The target is the TFIIS N-terminal domain of putative transcription elongation factor S-II from Caenorhabditis elegans.

Target sequence: EETQSLCKQVDDICNNGMESVEQCNKLLDQLSKIPMSIEIIQKTNIGIKVNMMRKKVTDDAVAKRAKNIIKDWKNVVDGK

Starting antibody Fv, with heavy and light chains each numbered sequentially: VH: QITLKESGPTLVKPTQTLTLTCTFSGFSLTGFEDAMSWIRQPPGKALEWLASISGFDNKSYNPSLKSRLTVTKDTSKNQVVLTMTNMDPVDTATYYCARLYDFKLDYWGQGTLVTVSS VL: DIQMTQSPSSLSTSVGDRVTITCRASQDISVFLAWYQQKPGKAPKLLIYDASKLQSGVASRFSGSGSGTDFTFTISSLQPEDVATYFCQQINFTTLTFGQGTKLEIK

Predicted complex (target, then binder):
Amino acid sequence: EETQSLCKQVDDICNNGMESVEQCNKLLDQLSKIPMSIEIIQKTNIGIKVNMMRKKVTDDAVAKRAKNIIKDWKNVVDGK
Amino acid sequence: QITLKESGPTLVKPTQTLTLTCTFSGFSLTGFEDAMSWIRQPPGKALEWLASISGFDNKSYNPSLKSRLTVTKDTSKNQVVLTMTNMDPVDTATYYCARLYDFKLDYWGQGTLVTVSS
Amino acid sequence: DIQMTQSPSSLSTSVGDRVTITCRASQDISVFLAWYQQKPGKAPKLLIYDASKLQSGVASRFSGSGSGTDFTFTISSLQPEDVATYFCQQINFTTLTFGQGTKLEIK
Repeated sequence: EETQSLCKQVDDICNNGMESVEQCNKLLDQLSKIPMSIEIIQKTNIGIKVNMMRKKVTDDAVAKRAKNIIKDWKNVVDGK
Repeated sequence: QITLKESGPTLVKPTQTLTLTCTFSGFSLTGFEDAMSWIRQPPGKALEWLASISGFDNKSYNPSLKSRLTVTKDTSKNQVVLTMTNMDPVDTATYYCARLYDFKLDYWGQGTLVTVSS
Repeated sequence: DIQMTQSPSSLSTSVGDRVTITCRASQDISVFLAWYQQKPGKAPKLLIYDASKLQSGVASRFSGSGSGTDFTFTISSLQPEDVATYFCQQINFTTLTFGQGTKLEIK
């Protein structure tokens, strides 16, 4: 599934050290386009993984984007 | 004020299933950044993580024990429940629940000693 | 599976002394390491998180440092109430591993 492929990319960034700001932003662009649902959050660990990515990144703008994506995902789930 | 308290049997016979309940107050499990974790400690030995469950029901288990463990929650009761099957005397330990918040265990219950003996 | 090796396993020192305890991770865990204090018969208490950040309400004599695989916990001036067992703990996403502990005693 597309979401699990993105989970692996987040894992690679978290486990192998930080990629360039450009690579992080490309991944965040893809993450922001996921049609998020509670089922996806529960069946994958994408939320937890992106939250760890947010803590690992040193670039403030990338960290803020990750934080905002996490907030949007929580709002979508809570809004249902 | 945040509190956590473990409850359940203190004596279990070998092969039986252990069910422990963690009742918490002063906070809610609301997302994937907060979770309740179960940790055990055999007398005089190191802490061993067992399982965690997030506010969105993400579950994780210690790989060496995964086949024996189930963690669930009831948000309306502020409870998290751990089930561990096929208990053995080596499983004698103090069992703790603890809040995993932002990747740290910041609040712990007092623990409950579970003895596995005939 | 990430293993945590903590040293020393026990330490006996005097009030006022500087105490140093180390943890080594079997692989790079960035700064995702915490330190806990556990007194006999009690649950662990969080002291340090994210390798170096002091938990609210914890005395400033406690500190932590390190990143990657090598981490250090320090008590700048040992107090009588610091007699306890100290544990390090790592987290890799949702998986937690503890060090085996260091028992700290006063001479």

All structures and outcomes here are computed predictions, and none comes from a measurement.

What does heavy Glu33Tyr/Phe56Tyr do to the starting design?

Prediction: The modelled interaction gets much weaker. Originally, heavy Glu33 forms a salt bridge with target Lys74, and heavy Phe56 rests against target Ile38, Ile41, Lys74 and Val77. The new design cannot be placed reliably, so the cause is unclear. The start remains the template, meaning the best design so far.

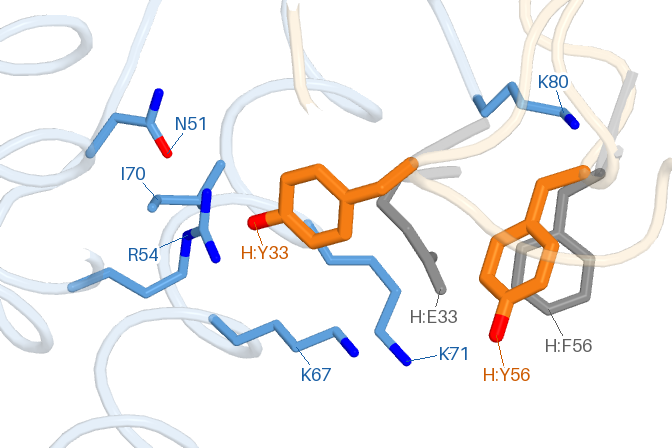
Heavy Glu33Tyr/Phe56Tyr is overlaid on the new pose, with old side chains gray, new ones orange and target residues, including Arg54 and Ile70, blue. Dashes in these pictures mark polar contacts in a single prediction; only those that persist from model to model count as bonds in the text.

How does heavy Phe56Ile fare alone?

Prediction: It is inferior by the score. Its pose is uncertain, but a side chain that branches close to the backbone may fit poorly against target Ile41 and Val77.

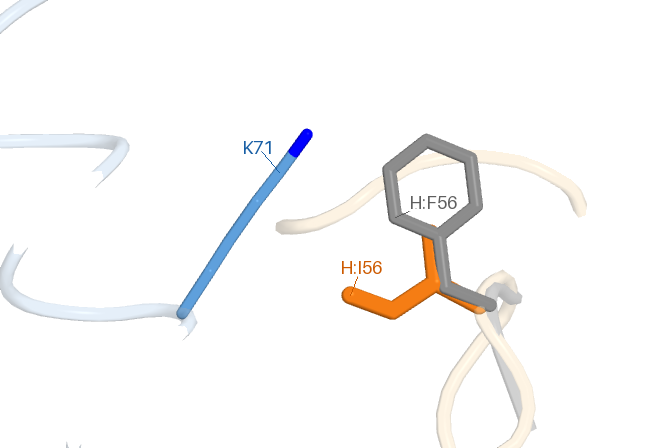
Heavy Phe56Ile is overlaid on the new pose, with target Lys71.

What follows from heavy Leu100Met/Phe103Ile?

Prediction: The modelled interaction weakens. Heavy Phe103 lies against target Asn51, Met52 and Lys55, whereas isoleucine only grazes Met52 and Lys55. The salt bridge to target Lys74 also disappears. Neither residue at heavy 100 makes a lasting contact, so losing the ring is the likelier cause.

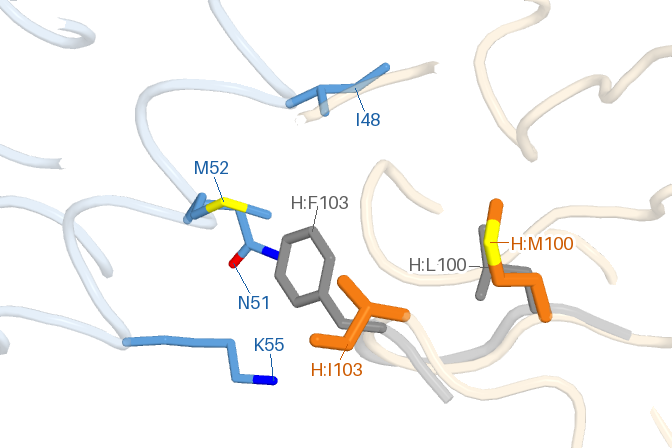
Heavy Leu100Met/Phe103Ile appears with target Ile48, Asn51, Met52 and Lys55.

Where does heavy Phe56Tyr/Asn58Trp rank?

Prediction: It is about level with the template. Heavy Tyr56 keeps the hydrophobic packing and adds a hydrogen bond to target Asp78. Heavy Trp58 exchanges asparagine's hydrogen bonds to target Ile41, Thr44 and Asn45 for nearby packing and a bond to the target Gln42 backbone. With the bridge to target Lys74 also gone, gains and losses may cancel.

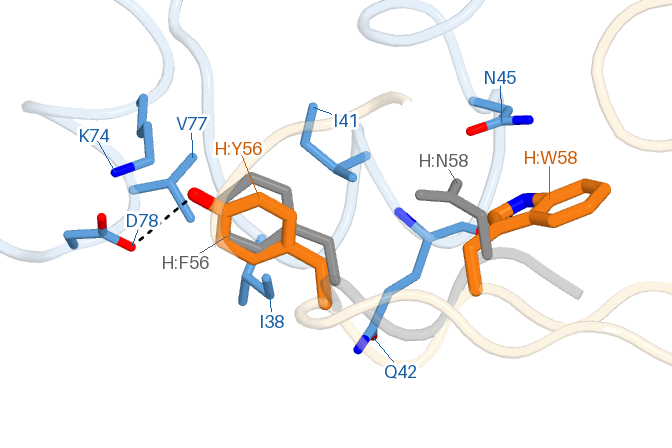
Heavy Phe56Tyr/Asn58Trp is shown with target Ile41, Gln42, Asn45, Val77 and Asp78.

What is the effect of heavy Phe32Trp/Asn58Thr with light Asn92Tyr?

Prediction: The score hardly moves. Heavy Trp32 keeps target Ile70 but leaves Gly47, Ile48 and Lys74 for Asn51 and Arg54. Heavy Thr58 retains only the bond to the target Ile41 backbone, while light Tyr92 settles against target Met52. Contacts seem to be redistributed without net benefit.

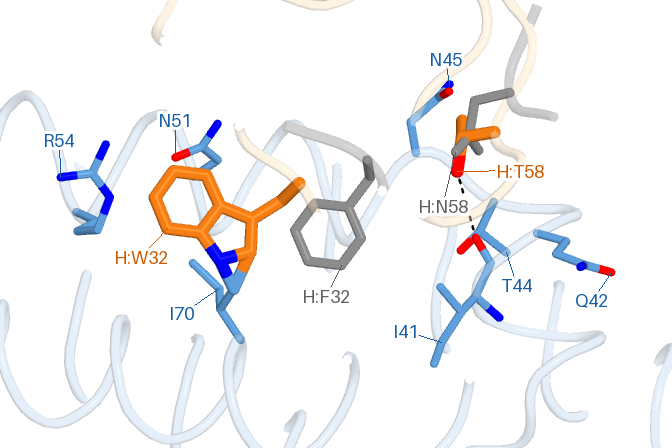
Heavy Phe32Trp/Asn58Thr is drawn with target Ile41, Asn51, Arg54 and Ile70.

How does heavy Gly31Asp/light Val31Lys compare?

Prediction: The modelled interaction gets stronger, and this design becomes the template. Neither original residue touches the target consistently. Light Lys31 now lies along target Lys55 and hydrogen-bonds to its backbone, while heavy Asp31 just reaches the oppositely charged target Lys74. Either replacement could contribute.

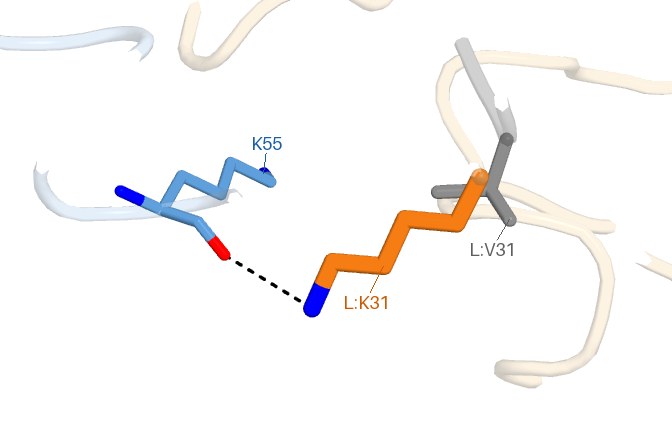
Light Val31Lys is shown with target Lys55.

What happens with heavy Glu33Leu/light Thr94Asp?

Prediction: The modelled interaction stays about as strong, and the template is kept. Heavy Leu33 gives up the salt bridge but sits against target Ile48, Asn51 and Lys74. Light Asp94 turns a glancing contact with target Asn45 into a hydrogen bond. These gains may offset the lost charge pair.

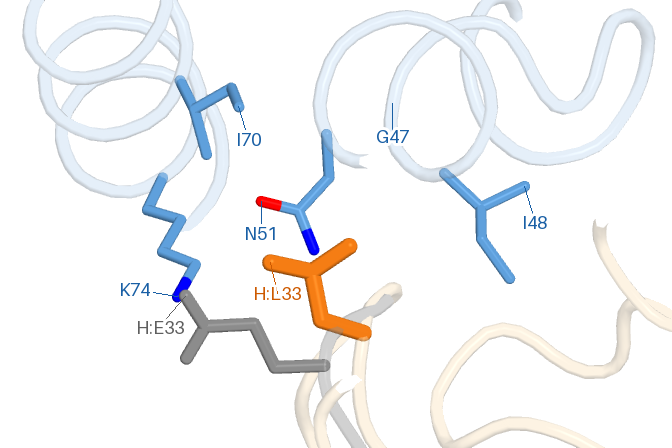
Heavy Glu33Leu appears with target Ile48, Asn51 and Lys74.

What does heavy Phe56Asn/Phe103Trp do?

Prediction: This design is inferior by the score. The antibody adopts a different pose, with heavy Trp103 against target Ile48 and Asn51 and away from Met52 and Lys55. Heavy Asn56 finds no stable partner, plausibly because a small amide poorly matches hydrophobic target Ile41 and Val77.

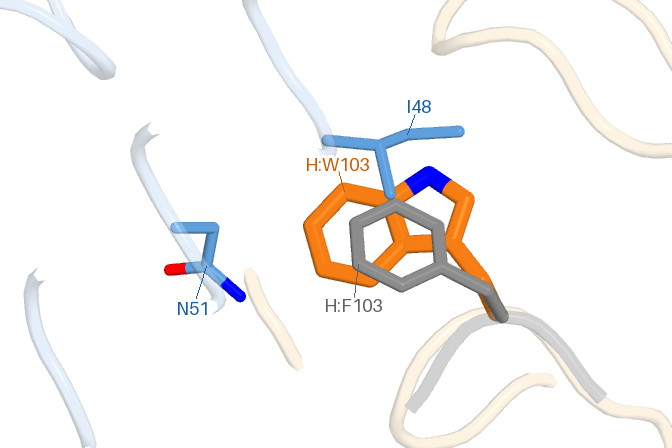
Heavy Phe103Trp is overlaid on the new pose, with target Ile48 and Asn51.

How does the template respond to heavy Asn58Asp/light Lys31Val?

Prediction: The modelled interaction gets weaker. Heavy Asp58 touches target Ile48 but loses the bonds to the backbone of target Gln42 and Thr44, perhaps because its side chain lacks a hydrogen-bond donor. Light Val31 lets go of target Lys55, and the bridge to target Lys74 breaks. These losses cannot be separated.

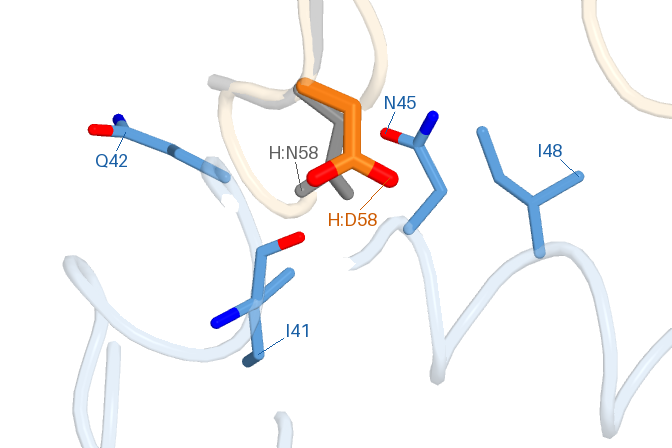
Heavy Asn58Asp is overlaid on the new pose, with target Ile41, Gln42, Asn45 and Ile48.

What about heavy Phe103Trp by itself?

Prediction: By the score, it is inferior. Tryptophan still meets target Asn51, Met52 and Lys55, so its own contacts do not explain the result. The bulkier ring may shift the interface, since heavy Glu33 loses target Lys74.

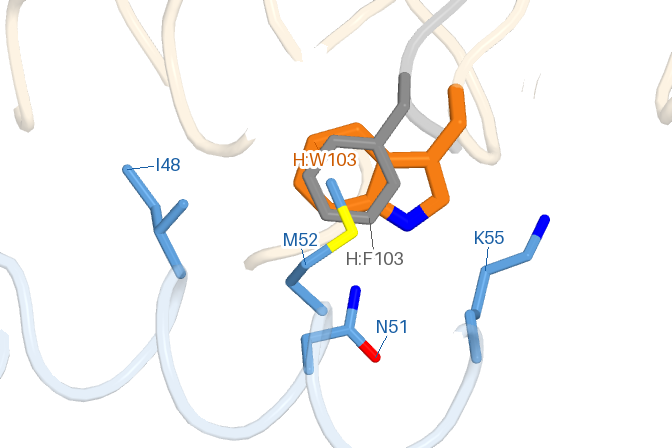
Heavy Phe103Trp is drawn with target Ile48, Asn51, Met52 and Lys55.

Where does heavy Asp31Gly/Phe103Leu with light Lys31Val stand?

Prediction: Its modelled interaction is weaker. Heavy Leu103 keeps target Met52 and Lys55 but misses Asn51, and light Val31 loses target Lys55. Because the design also undoes both replacements carried so far, leucine alone cannot be blamed.

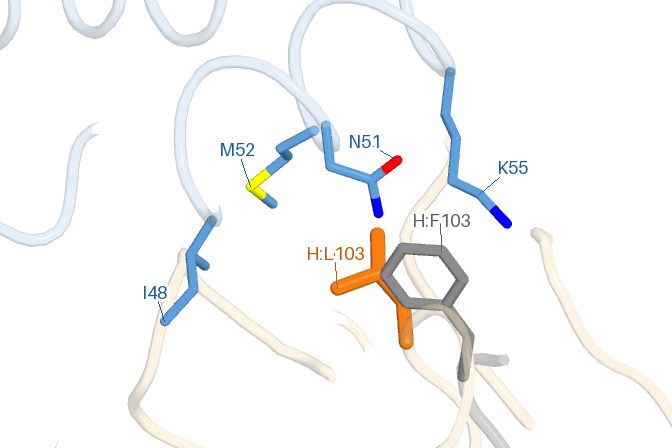
Heavy Phe103Leu appears with target Ile48, Asn51, Met52 and Lys55.

What comes of heavy Asn58Gln with light Phe32Arg/Thr94Trp?

Prediction: The design is far inferior by the score. No dependable pose emerges to show why. In the template, light Phe32 covers target Met52, Lys55 and Lys56, so an arginine there might be repelled, though the enlarged side chains at heavy 58 and light 94 could also interfere.

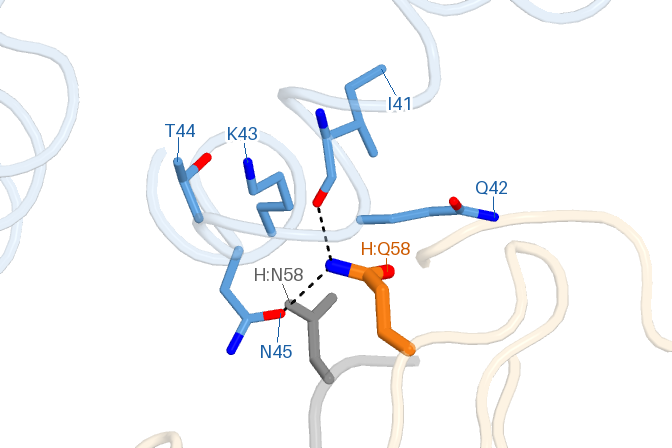
Heavy Asn58Gln is shown with target residues Ile41 through Asn45.

How does heavy Asp31Glu/Phe56Leu/Asn58Tyr fare?

Prediction: It roughly ties with the template. Heavy Leu56 preserves packing against target Ile41 and Val77, suggesting that a ring is not essential here. Heavy Tyr58 trades bonds to the target backbone for contact with target Asn45, while heavy Glu31 approaches the like charge of target Asp78.

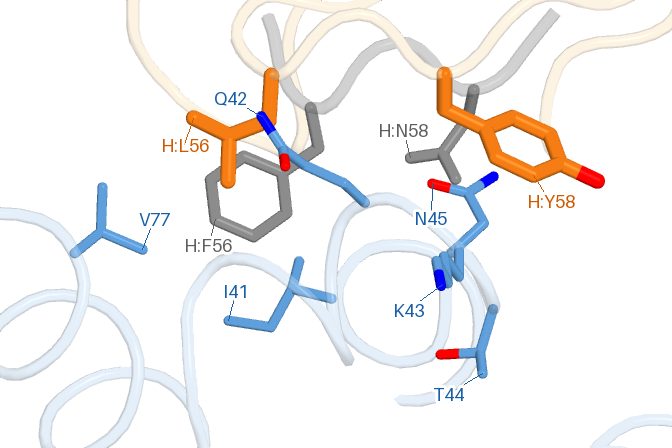
Heavy Phe56Leu/Asn58Tyr is drawn with target Ile41, Gln42, Asn45 and Val77.

What results from heavy Asn58Leu/Asp102Trp/Phe103Ser?

Prediction: The modelled interaction weakens sharply. The replacements remove the hydrogen-bonding amide of heavy Asn58, the acid that pairs heavy Asp102 with target Lys55, and the ring beside target Met52. Any of these could matter, and the new pose is too uncertain to distinguish them.

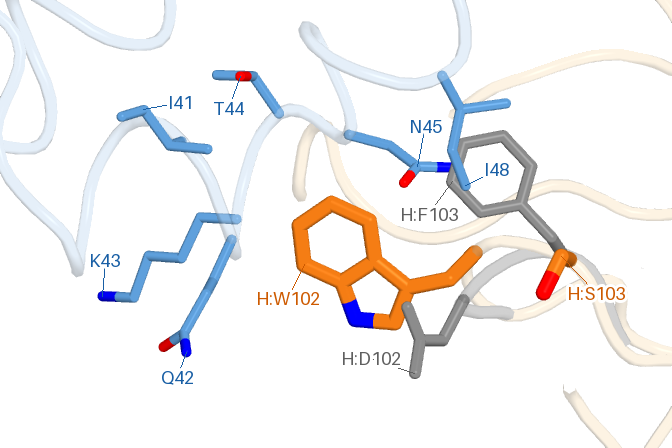
Heavy Asp102Trp/Phe103Ser is overlaid on the new pose, with target Ile41 through Asn45 and Ile48.

What happens with heavy Glu33Leu and light Phe32Ile/Phe93Gly?

Prediction: The modelled interaction gets much stronger, and all three replacements enter the template. Heavy Leu33 exchanges the bridge to target Lys74 for packing against target Ile48 and Asn51. Light Ile32 keeps target Met52, Lys55 and Lys56. Light Gly93 gives up the ring's contacts with target Asn45, Ile48 and Lys49, and only brushes Met52.

Trimming the light chain may let the heavy chain sit better, as heavy Phe32 gains target Ile41 and Lys74, and heavy Phe56 gains target Ile38. This design alone cannot divide the credit.

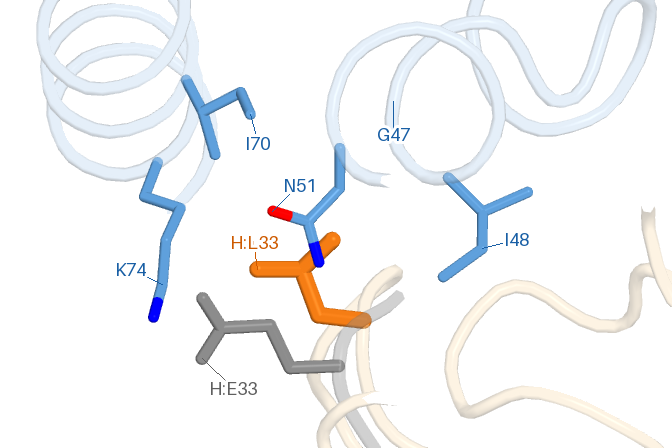
Heavy Glu33Leu appears with target Gly47, Ile48, Asn51, Ile70 and Lys74.

How does light Ile32Val/Gly93Phe compare?

Prediction: There is little difference by the score, so the template stands. Light Val32 reaches the same target residues as isoleucine. Light Phe93 spreads over target Asp11, Cys14, Lys49 and Met52, yet the pair brings no net gain.

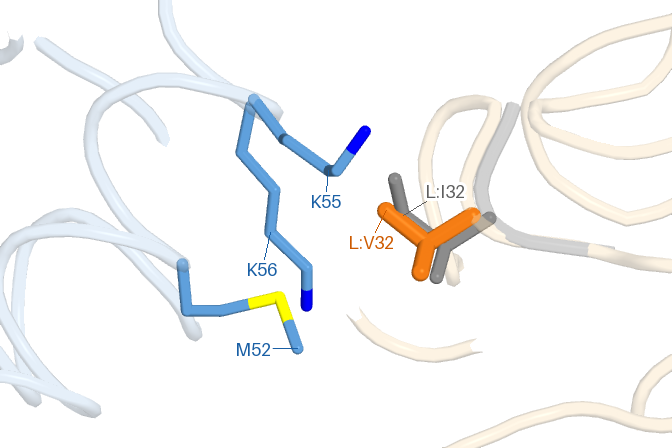
Light Ile32Val is shown with target Met52, Lys55 and Lys56.

What does light Gly93Phe do alone?

Prediction: The modelled interaction becomes weaker. The ring again meets target Asp11, Cys14, Lys49 and Met52, so added contact is no guarantee of improvement. Its bulk may carry a cost that the smaller light Val32 eases in the preceding design. With light Ile32 present, glycine is favored over phenylalanine.

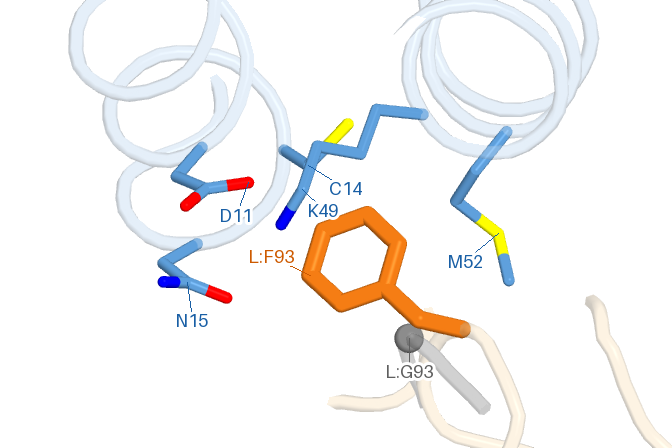
Light Gly93Phe is drawn with target Asp11, Cys14, Asn15, Lys49 and Met52.

What is the effect of light Gly93Thr?

Prediction: It is superior by the score and becomes the template. Where glycine only skims target Met52, threonine nestles against target Ile48 and Lys49. A compact side chain seems to fill this space without the bulk of a ring.

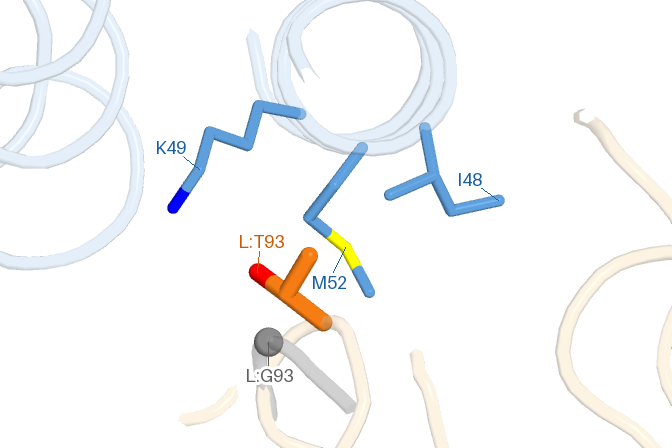
Light Gly93Thr appears with target Ile48, Lys49 and Met52.

The best design overall carries heavy Gly31Asp/Glu33Leu and light Val31Lys/Phe32Ile/Phe93Thr, and its modelled interaction is much stronger than that of the start.

Its sequence: VH: QITLKESGPTLVKPTQTLTLTCTFSGFSLTDFLDAMSWIRQPPGKALEWLASISGFDNKSYNPSLKSRLTVTKDTSKNQVVLTMTNMDPVDTATYYCARLYDFKLDYWGQGTLVTVSS VL: DIQMTQSPSSLSTSVGDRVTITCRASQDISKILAWYQQKPGKAPKLLIYDASKLQSGVASRFSGSGSGTDFTFTISSLQPEDVATYFCQQINTTTLTFGQGTKLEIK

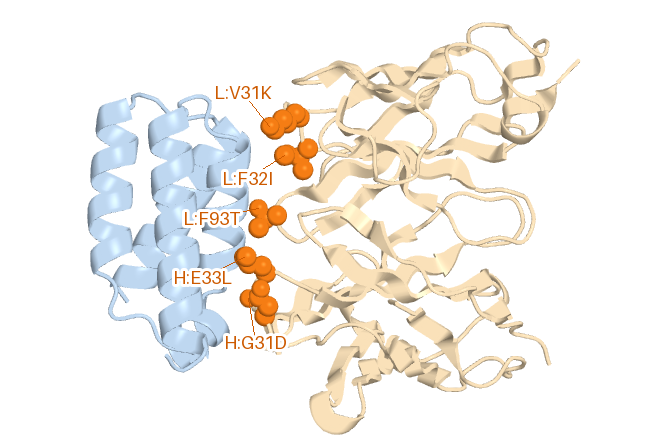
The whole final complex shows the target in pale blue and the binder in pale orange, with side chains that differ from the start as orange spheres.

Against this target, the predictions favor hydrophobic cover of its helices. Heavy Phe32 and Phe56 share the surface around target Ile41 and Val77, while heavy Leu33 and Phe103 meet target Ile48 and Asn51. Phenylalanine is the best-supported choice at heavy 103, whereas heavy 56 tolerates leucine or tyrosine in some combinations. The light chain does well with moderate sizes: Ile32 against target Met52, Lys55 and Lys56, and Thr93 against target Ile48 and Lys49.

Around that packing, the favored design sets acids against lysines, with heavy Asp102 and light Asp50 at target Lys55, and heavy Asp31 at target Lys74. Heavy Asn58 supplies hydrogen bonds to the target backbone, although some designs replace it without net loss. Light Lys31 is carried along but has no clear contact in the final complex.

The predictions discourage isoleucine at heavy 56, tryptophan at heavy 103, and phenylalanine at light 93 alongside light Ile32. On the less certain evidence of combined replacements, they also argue against shrinking heavy Phe103, removing the acid at heavy 102, or placing arginine at light 32.